Side-chain replacements in a minibinder against PtsN

The target is the putative PTS IIA-like nitrogen-regulatory protein PtsN from Desulfobulbaceae. The site spans helices, strands and loops, and mixes hydrophobic side chains with polar groups and several arginines.

Target sequence: MNAIEQIVIITELKATGKKEVLRELAAAAVEQHPGLELEGLCAILEEREELGSTGIGDGVAIPHGKVPELAEMVMVFGRSTQGIPFAAQDGRPVHLFFLLLAPAASSTPYLGRLAELARFLRDHQIRARLQQAESREELARILRDEGQEGNHEQG

Starting sequence of the 75-residue binder: MPSASEYKNLSRKELEKELKKAFKEALKKAKKKLSPEEMKQLKEAMDELMYLFRKNGGSPSIFPFIKDLIDIFVQ

This is the structural model for those sequences.
């Protein structure tokens, strides 16, 4: 269950708008996976957003799409301290972006990554720690620790 | 033909029922393709997604998102 340990991290997003942030996240994916084409990736992500914002509330968005040329799943985490208007479901700006790019073929080797992502999405303490982190290393540590099933239980 | 607009008129309980139905269908497809270990991982992920749905009040917007995640990870 180490999928999040390999996540690409953008410590502070420069984008201030919805299309701009999708492009910034996609560009980070392309930088790590040069076989990807940026404009095609942006089109996939924008097309998905037209079906309904992936900003699910509580300052979180999960832009995603299937990418035919990928051999393996790609994840990018991006943070905006100030928040970005993303038409999120609760009307609030989004601070934490989890880009998810899946190969068109089976993604079964990445099922553990789905469970890890869901745990991050439900735990407001983890989200607060990510928003408050002061360095890329701290962000990576938080993402890595929660990917290994952190100590959430009390008592 | 489930879309976000189609789900706007459903109650929280009806949406939960539809989500459980989608999970059951996904598990049927996966059983032919996945090892028992991979099936366990999928079931755990689905449990986490159900919790997310309930925590977010079962809104019509979160349901299509959760279904998209399932479709990404299960053919």
């Amino acid at each position: 269950m180490n999928a999040i340990e390999q996540i690409v991290i953008i410590t502070e997003l420069k984008a201030t708008g919805k299309k701009e942030v999708l492009r910034e996240l996609a560009a980070a994916a392309v930088e790590q996976h040069p076989g990807l084409e940026l404009e095609g990736l942006c089109a996939i992500l924008e097309e998905r957003e037209e079906l309904g914002s992936t900003g699910i509330g509580d300052g979180v968005a999960i832009p995603h799409g299937k990418v035919p040329e990928l051999a393996e799943m790609v994840m990018v985490f991006g943070r905006s301290t100030q928040g970005i208007p993303f038409a999120a479901q609760d009307g609030r700006p989004v601070h934490l972006f989890f880009l998810l790019l899946a190969p068109a073929a089976s993604s079964t080797p990445y099922l553990g990554r789905l469970a890890e992502l869901a745990r991050f999405l439900r735990d407001h303490q983890i989200r607060a720690r990510l928003q408050q982190a002061e360095s890329r290393e701290e962000l990576a540590r938080i993402l890595r620790d929660e990917g290994q099933e952190g100590n959430h239980e009390q008592g | 033909m489930p879309s976000a607009s189609e789900y706007k008129n459903l109650s929280r309980k009806e949406l939960e029922k539809e989500l459980k139905k989608a999970f059951k269908e996904a598990l049927k497809k996966a059983k032919k393709k996945l090892s028992p270990e991979e099936m366990k991982q999928l079931k755990e992920a689905m449990d986490e997604l159900m919790y997310l749905f309930r925590k977010n009040g079962g809104s019509p917007s979160i349901f299509p998102f959760i279904k998209d995640l399932i479709d990404i990870f299960v053919q």

All structures and binding outcomes here come from computation, not experiment. The binder meets the site mainly through its second and third helices. Each variant is built on and compared with the current lead, initially the starting design.

According to the structural model, S61Q leaves binding essentially unaffected. In the binder's third helix, S61 hydrogen-bonds to target Q89, whereas the longer glutamine only grazes it. Contacts gained elsewhere, including a salt bridge from binder K55 to target D58, may offset the loss. The starting design remains the current lead.

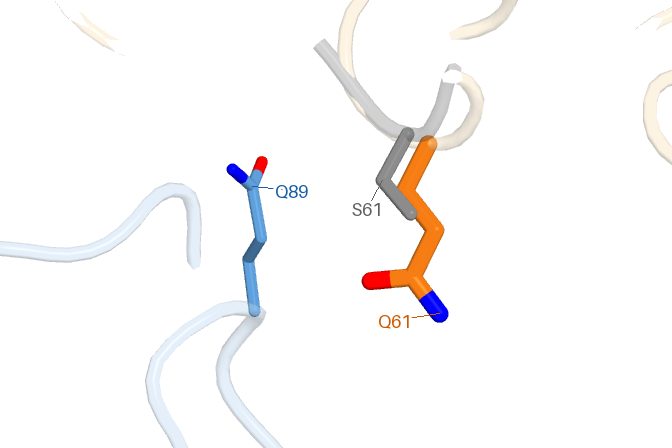
S61Q beside target Q89, with the old side chain in gray, the new one in orange and target residues in blue. These views use one predicted model apiece and draw its polar contacts as dashes; a bond that most other predictions lack is treated as absent in the text.

Following L34E/F65D, the complex shows greatly impaired predicted binding. Binder L34, in a loop, rests against target T108, while F65, in the third helix, covers target I56, I62 and H64. The variant cannot be placed reliably, so its contacts are unknown. Burying a carboxylate where a phenyl ring lay is probably costly, but the two replacements cannot be separated, and both are dropped.

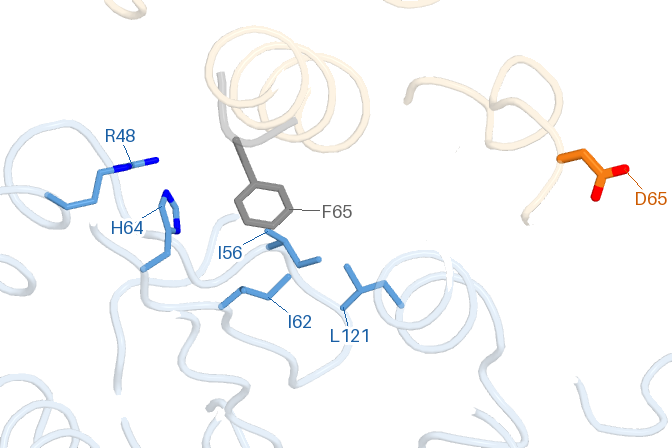
F65D overlaid on the earlier design's pose, with target R48, I56, I62, H64 and L121.

If the binder undergoes L34M/Q75N, its complex is expected to form about as readily. Methionine keeps the contact with target T108 and also reaches L111. At the binder's C-terminus, glutamine brushes target S106 and asparagine brushes A105 and S106. Both replacements preserve the original chemistry, which may explain the tolerance; neither is kept.

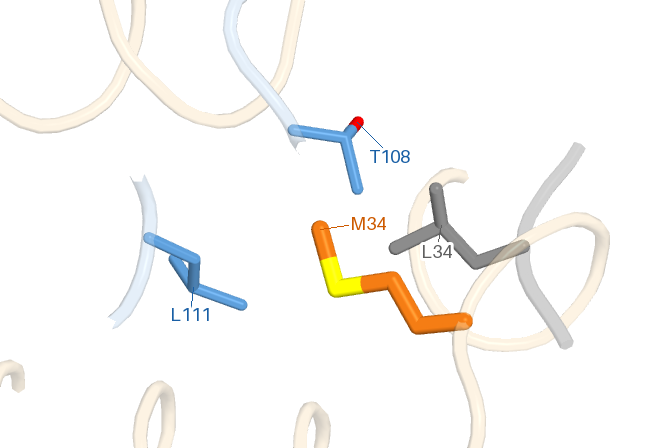
L34M with target T108 and L111.

The predicted effect of E38M/L69Q is to weaken binding. Binder E38, in the second helix, only skims target T108 and L111, whereas L69, in the third, lies against target L114. No dependable pose emerges for the variant. A polar amide in place of that leucine is the likelier cause, although E38M may contribute. The current lead stands.

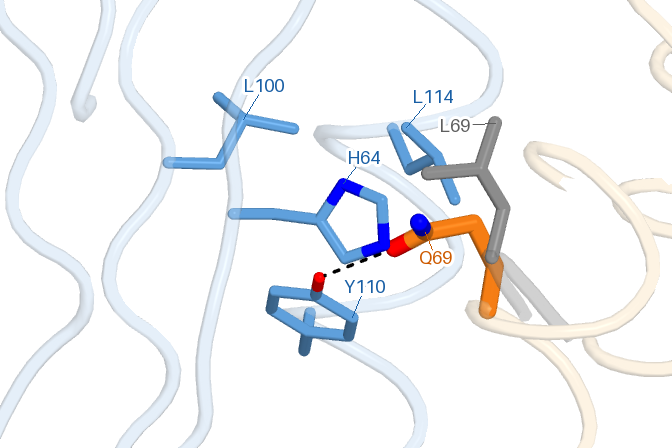
L69Q with target H64, L100, Y110 and L114.

In the structural model, L52D decreases binding. L52, in the binder's second helix, sits against target L121, and with aspartate there the binder's placement becomes uncertain. This single replacement suggests that the position needs nonpolar surface, and that the proximity of target R122 does not make it a good home for an acid. Leucine stays.

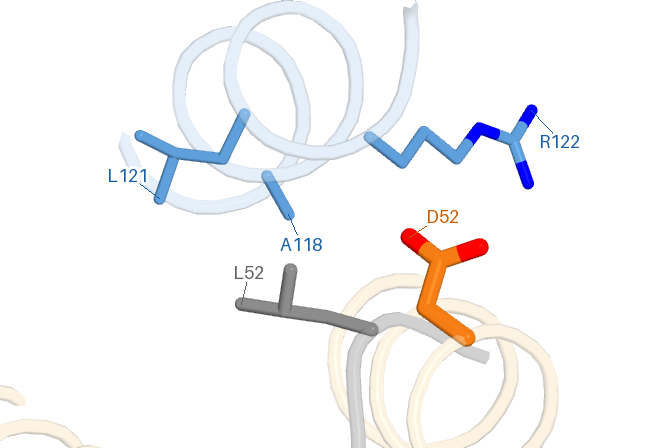
L52D overlaid on the earlier design's pose, with target A118, L121 and R122.

After Q75E, the complex shows virtually unchanged predicted binding. The binder's terminal glutamine makes only glancing contact with target S106, and glutamate does the same with K66 and S106. No salt bridge to the lysine appears, perhaps because a chain end is too mobile and exposed. The replacement is set aside.

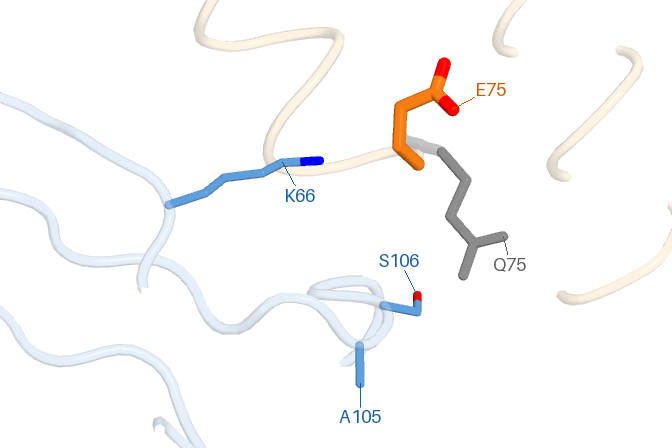
Q75E with target K66, A105 and S106.

With D68S, the complex is predicted to form more readily. D68, in the binder's third helix, forms a salt bridge with target R48 and a hydrogen bond with target H64. Serine gives up the charge but hydrogen-bonds to both. Elsewhere, binder F65 gains target T54, binder I72 gains target L100, and binder F73 forms a backbone hydrogen bond with target T108. A smaller, neutral side chain plausibly costs less to desolvate and lets the helix settle. This variant becomes the current lead.

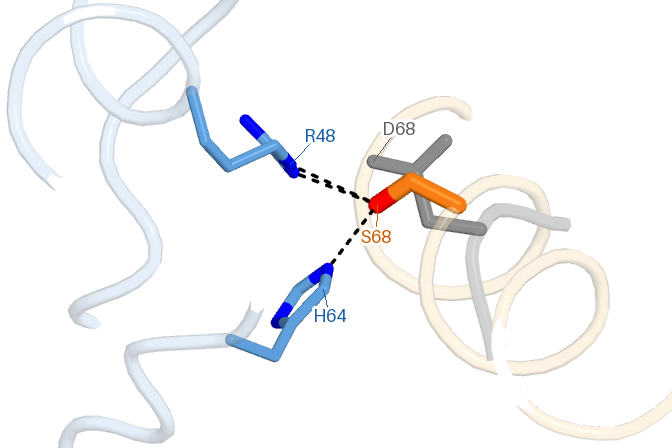
D68S with target R48 and H64.

What E38Q does to predicted binding is leave it much as it is. Binder E38 grazes target L111, and the glutamine is similarly loose against T108, P109 and L111. Charge seems to matter little at this edge of the interface, and the current lead keeps its glutamate.

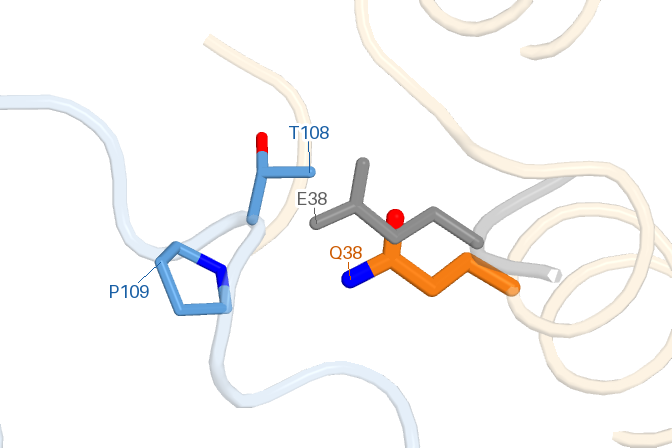
E38Q with target T108 and P109.

The model indicates that L34M/F63A/F73W decreases binding. Binder residue 34 meets target L111 before and after, and residue 63, in the third helix, has no consistent target contact in either form. At the end of that helix, tryptophan retains the contacts of F73 with target M73, Y110, L111 and L114 but loses L100 and the backbone bond to T108. Binder I72 also loses its hydrogen bond to target S107. The larger ring may shift the helix end, or F63A may loosen the binder's own fold. None of the three is retained.

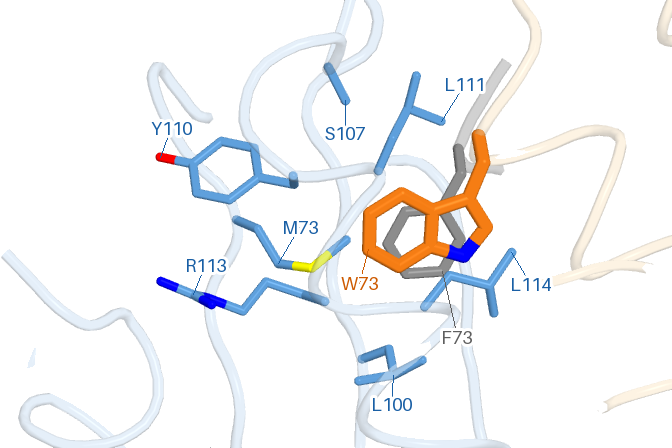
F73W with target M73, L100, S107, Y110, L111, R113 and L114.

Following M1Y/N56I/F65D, modelled binding is greatly impaired. In the current lead, the binder's N-terminal M1 lies against target L51, its second-helix N56 skims target I56, and its F65 covers target T54, I56, I62 and H64. The variant has no reliable pose and is discarded. Both variants containing F65D fare very poorly, which implicates loss of the ring, although that replacement is not tested alone.

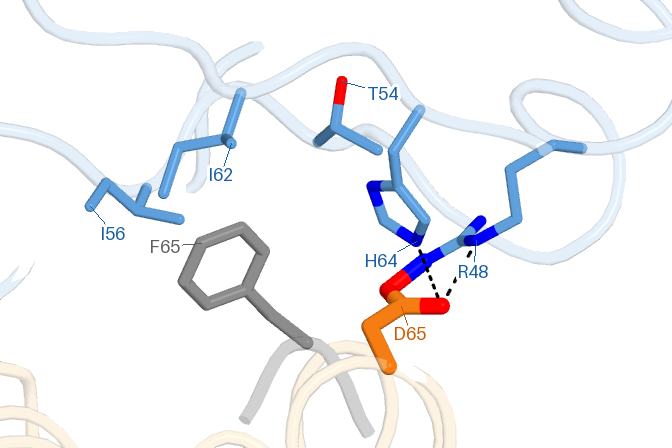
F65D with target R48, T54, I56, I62 and H64.

If the binder undergoes A4V/S61Q/P64V, its complex is expected to form far more readily. In the N-terminal loop, A4 only brushes target L51, whereas V4 makes a backbone hydrogen bond with it. In the third helix, P64 grazes target R48, whereas V64 lies against L51. Binder S61 is by now only loosely touching target Q89; Q61 rests on it and hydrogen-bonds to the backbone of target S53 and G55. Binder S59 also gains a hydrogen bond to Q89.

S61Q alone made little difference in the starting design, so its new bonds may depend on the valines or on S68, perhaps because removing proline lets the helix adjust. No single replacement can be credited, and all three enter the current lead.

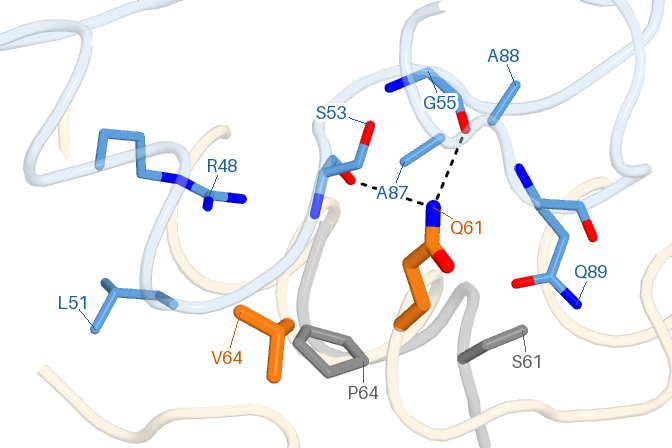
S61Q and P64V with target R48, L51, S53, G55, A87, A88 and Q89.

The computed effect of A45L/L69I is to strengthen binding. In the binder's second helix, leucine meets the same target residues as A45, L114 and A115, presumably filling the space more fully. Binder residue 69 moves from target L114 to H64 while staying hydrophobic. Nearby, binder F73 gains target H64 and A102 as binder I72 leaves them for G65, and binder L34 loses target L111. The gain may reflect a better overall fit, and the pair is carried forward together.

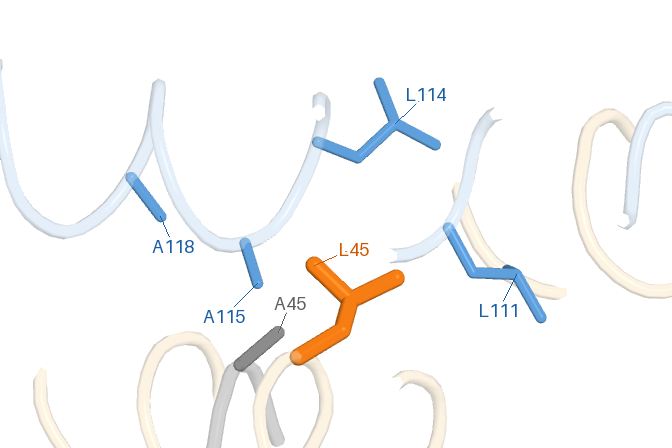
A45L with target L111, L114, A115 and A118.

According to the model, F73W on its own leaves binding largely unaffected. Both rings contact target M73, L100, A102, S107 and L114, with tryptophan exchanging H64 for L101 and Y110. The pocket apparently accepts either aromatic residue. This casts doubt on tryptophan as the sole cause of the decline with L34M/F63A/F73W, though the background has since changed. Phenylalanine is kept.

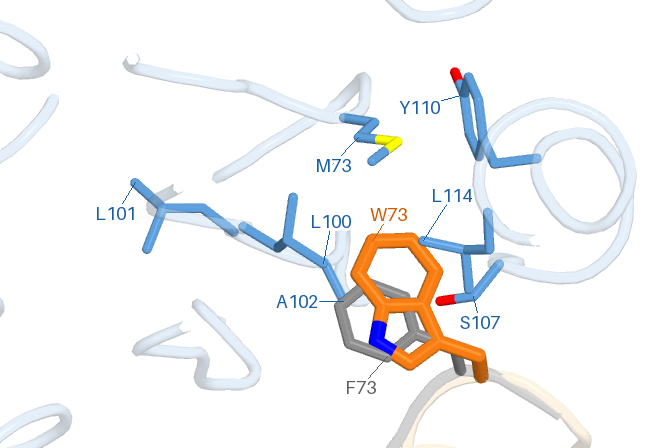
F73W with target M73, L100, L101, A102, S107, Y110 and L114.

After I62V, the complex shows about the same predicted binding. I62, in the binder's third helix, contacts target I56 and Q89, while the shorter valine reaches only Q89. Binder S59 also loses its hydrogen bond to Q89. Neither lost contact appears essential, and the current lead is unchanged.

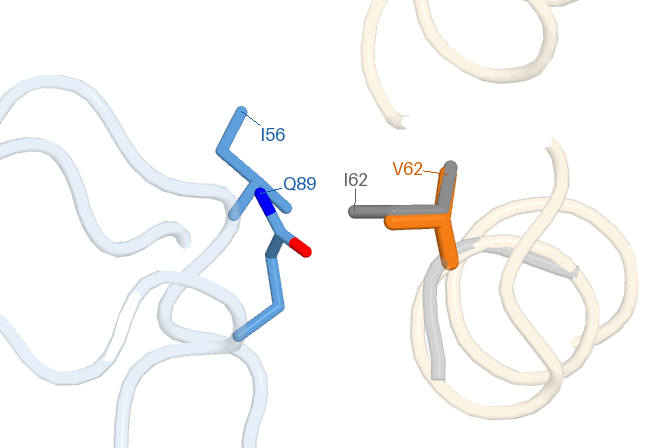
I62V with target I56 and Q89.

With E44R, the complex is expected to form about as readily. E44, in the binder's second helix, skims target A115 and R119. Arginine lies more fully against A115 but brings a positive charge close to R119. The added contact and the repulsion may cancel, or both may be minor. The replacement is not adopted.

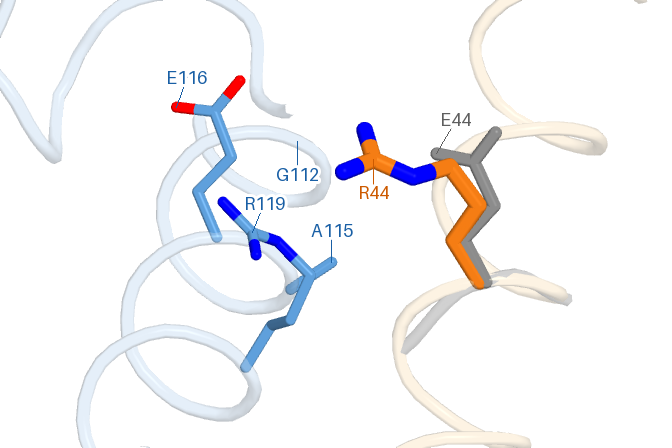
E44R with target G112, A115, E116 and R119.

What I62Y does to predicted binding is weaken it. Tyrosine contacts target I56 and Q89, as isoleucine does, but the neighboring helix changes partners. Binder L52 trades target I56 for R122, binder K55 loses its salt bridge to target D58, and binder N56 exchanges close packing with Q89 for a backbone hydrogen bond. Since valine is tolerated, the bulkier ring probably crowds this spot. Isoleucine stays.

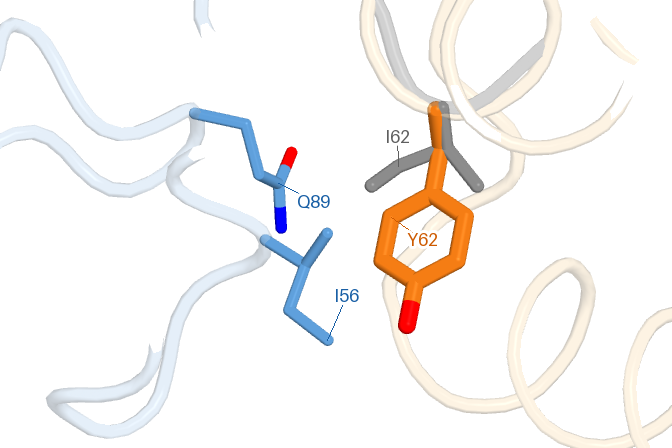
I62Y with target I56 and Q89.

The best design overall carries A4V/A45L/S61Q/P64V/D68S/L69I. Its predicted binding is far better than that of the starting design, and its interface is modelled with confidence.

Final sequence: MPSVSEYKNLSRKELEKELKKAFKEALKKAKKKLSPEEMKQLKELMDELMYLFRKNGGSPQIFVFIKSIIDIFVQ

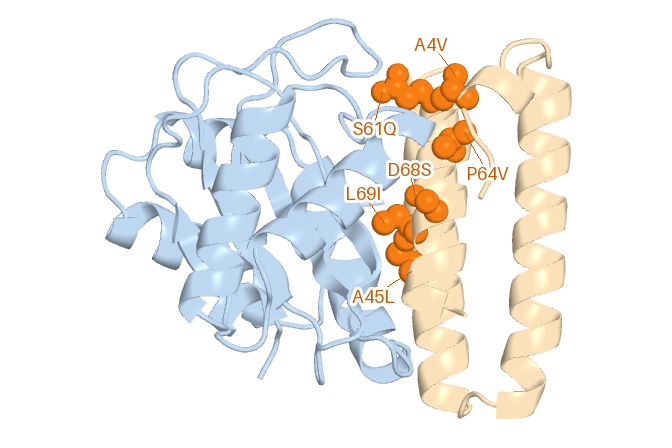
The final complex, with the target in pale blue, the binder in pale orange and side chains that differ from the start as orange spheres.

Against this target, the predictions favor hydrophobic side chains along the binder's second and third helices. These include phenylalanine at 65 over target T54, I56, I62 and H64, leucine at 52 near target I56, and either phenylalanine or tryptophan at 73 by target M73, L100 and L114. Binder position 62 suits a compact branched residue. Leucine at 45, against target L114 and A115, is favored together with isoleucine at 69.

The favored polar contacts include serine at 68, bonding to target R48 and H64, and glutamine at 61, bonding to the target's loop backbone when accompanied by valines at 4 and 64 beside target L51. Salt bridges from binder E48 to target R122 and from binder K55 to target D58 are present, though not tested directly. Peripheral binder positions 38, 44 and 75 tolerate changes of charge with no clear gain. The predictions argue against aspartate at 52 and tyrosine at 62 and, on evidence from combined replacements only, against aspartate at 65 and glutamine at 69.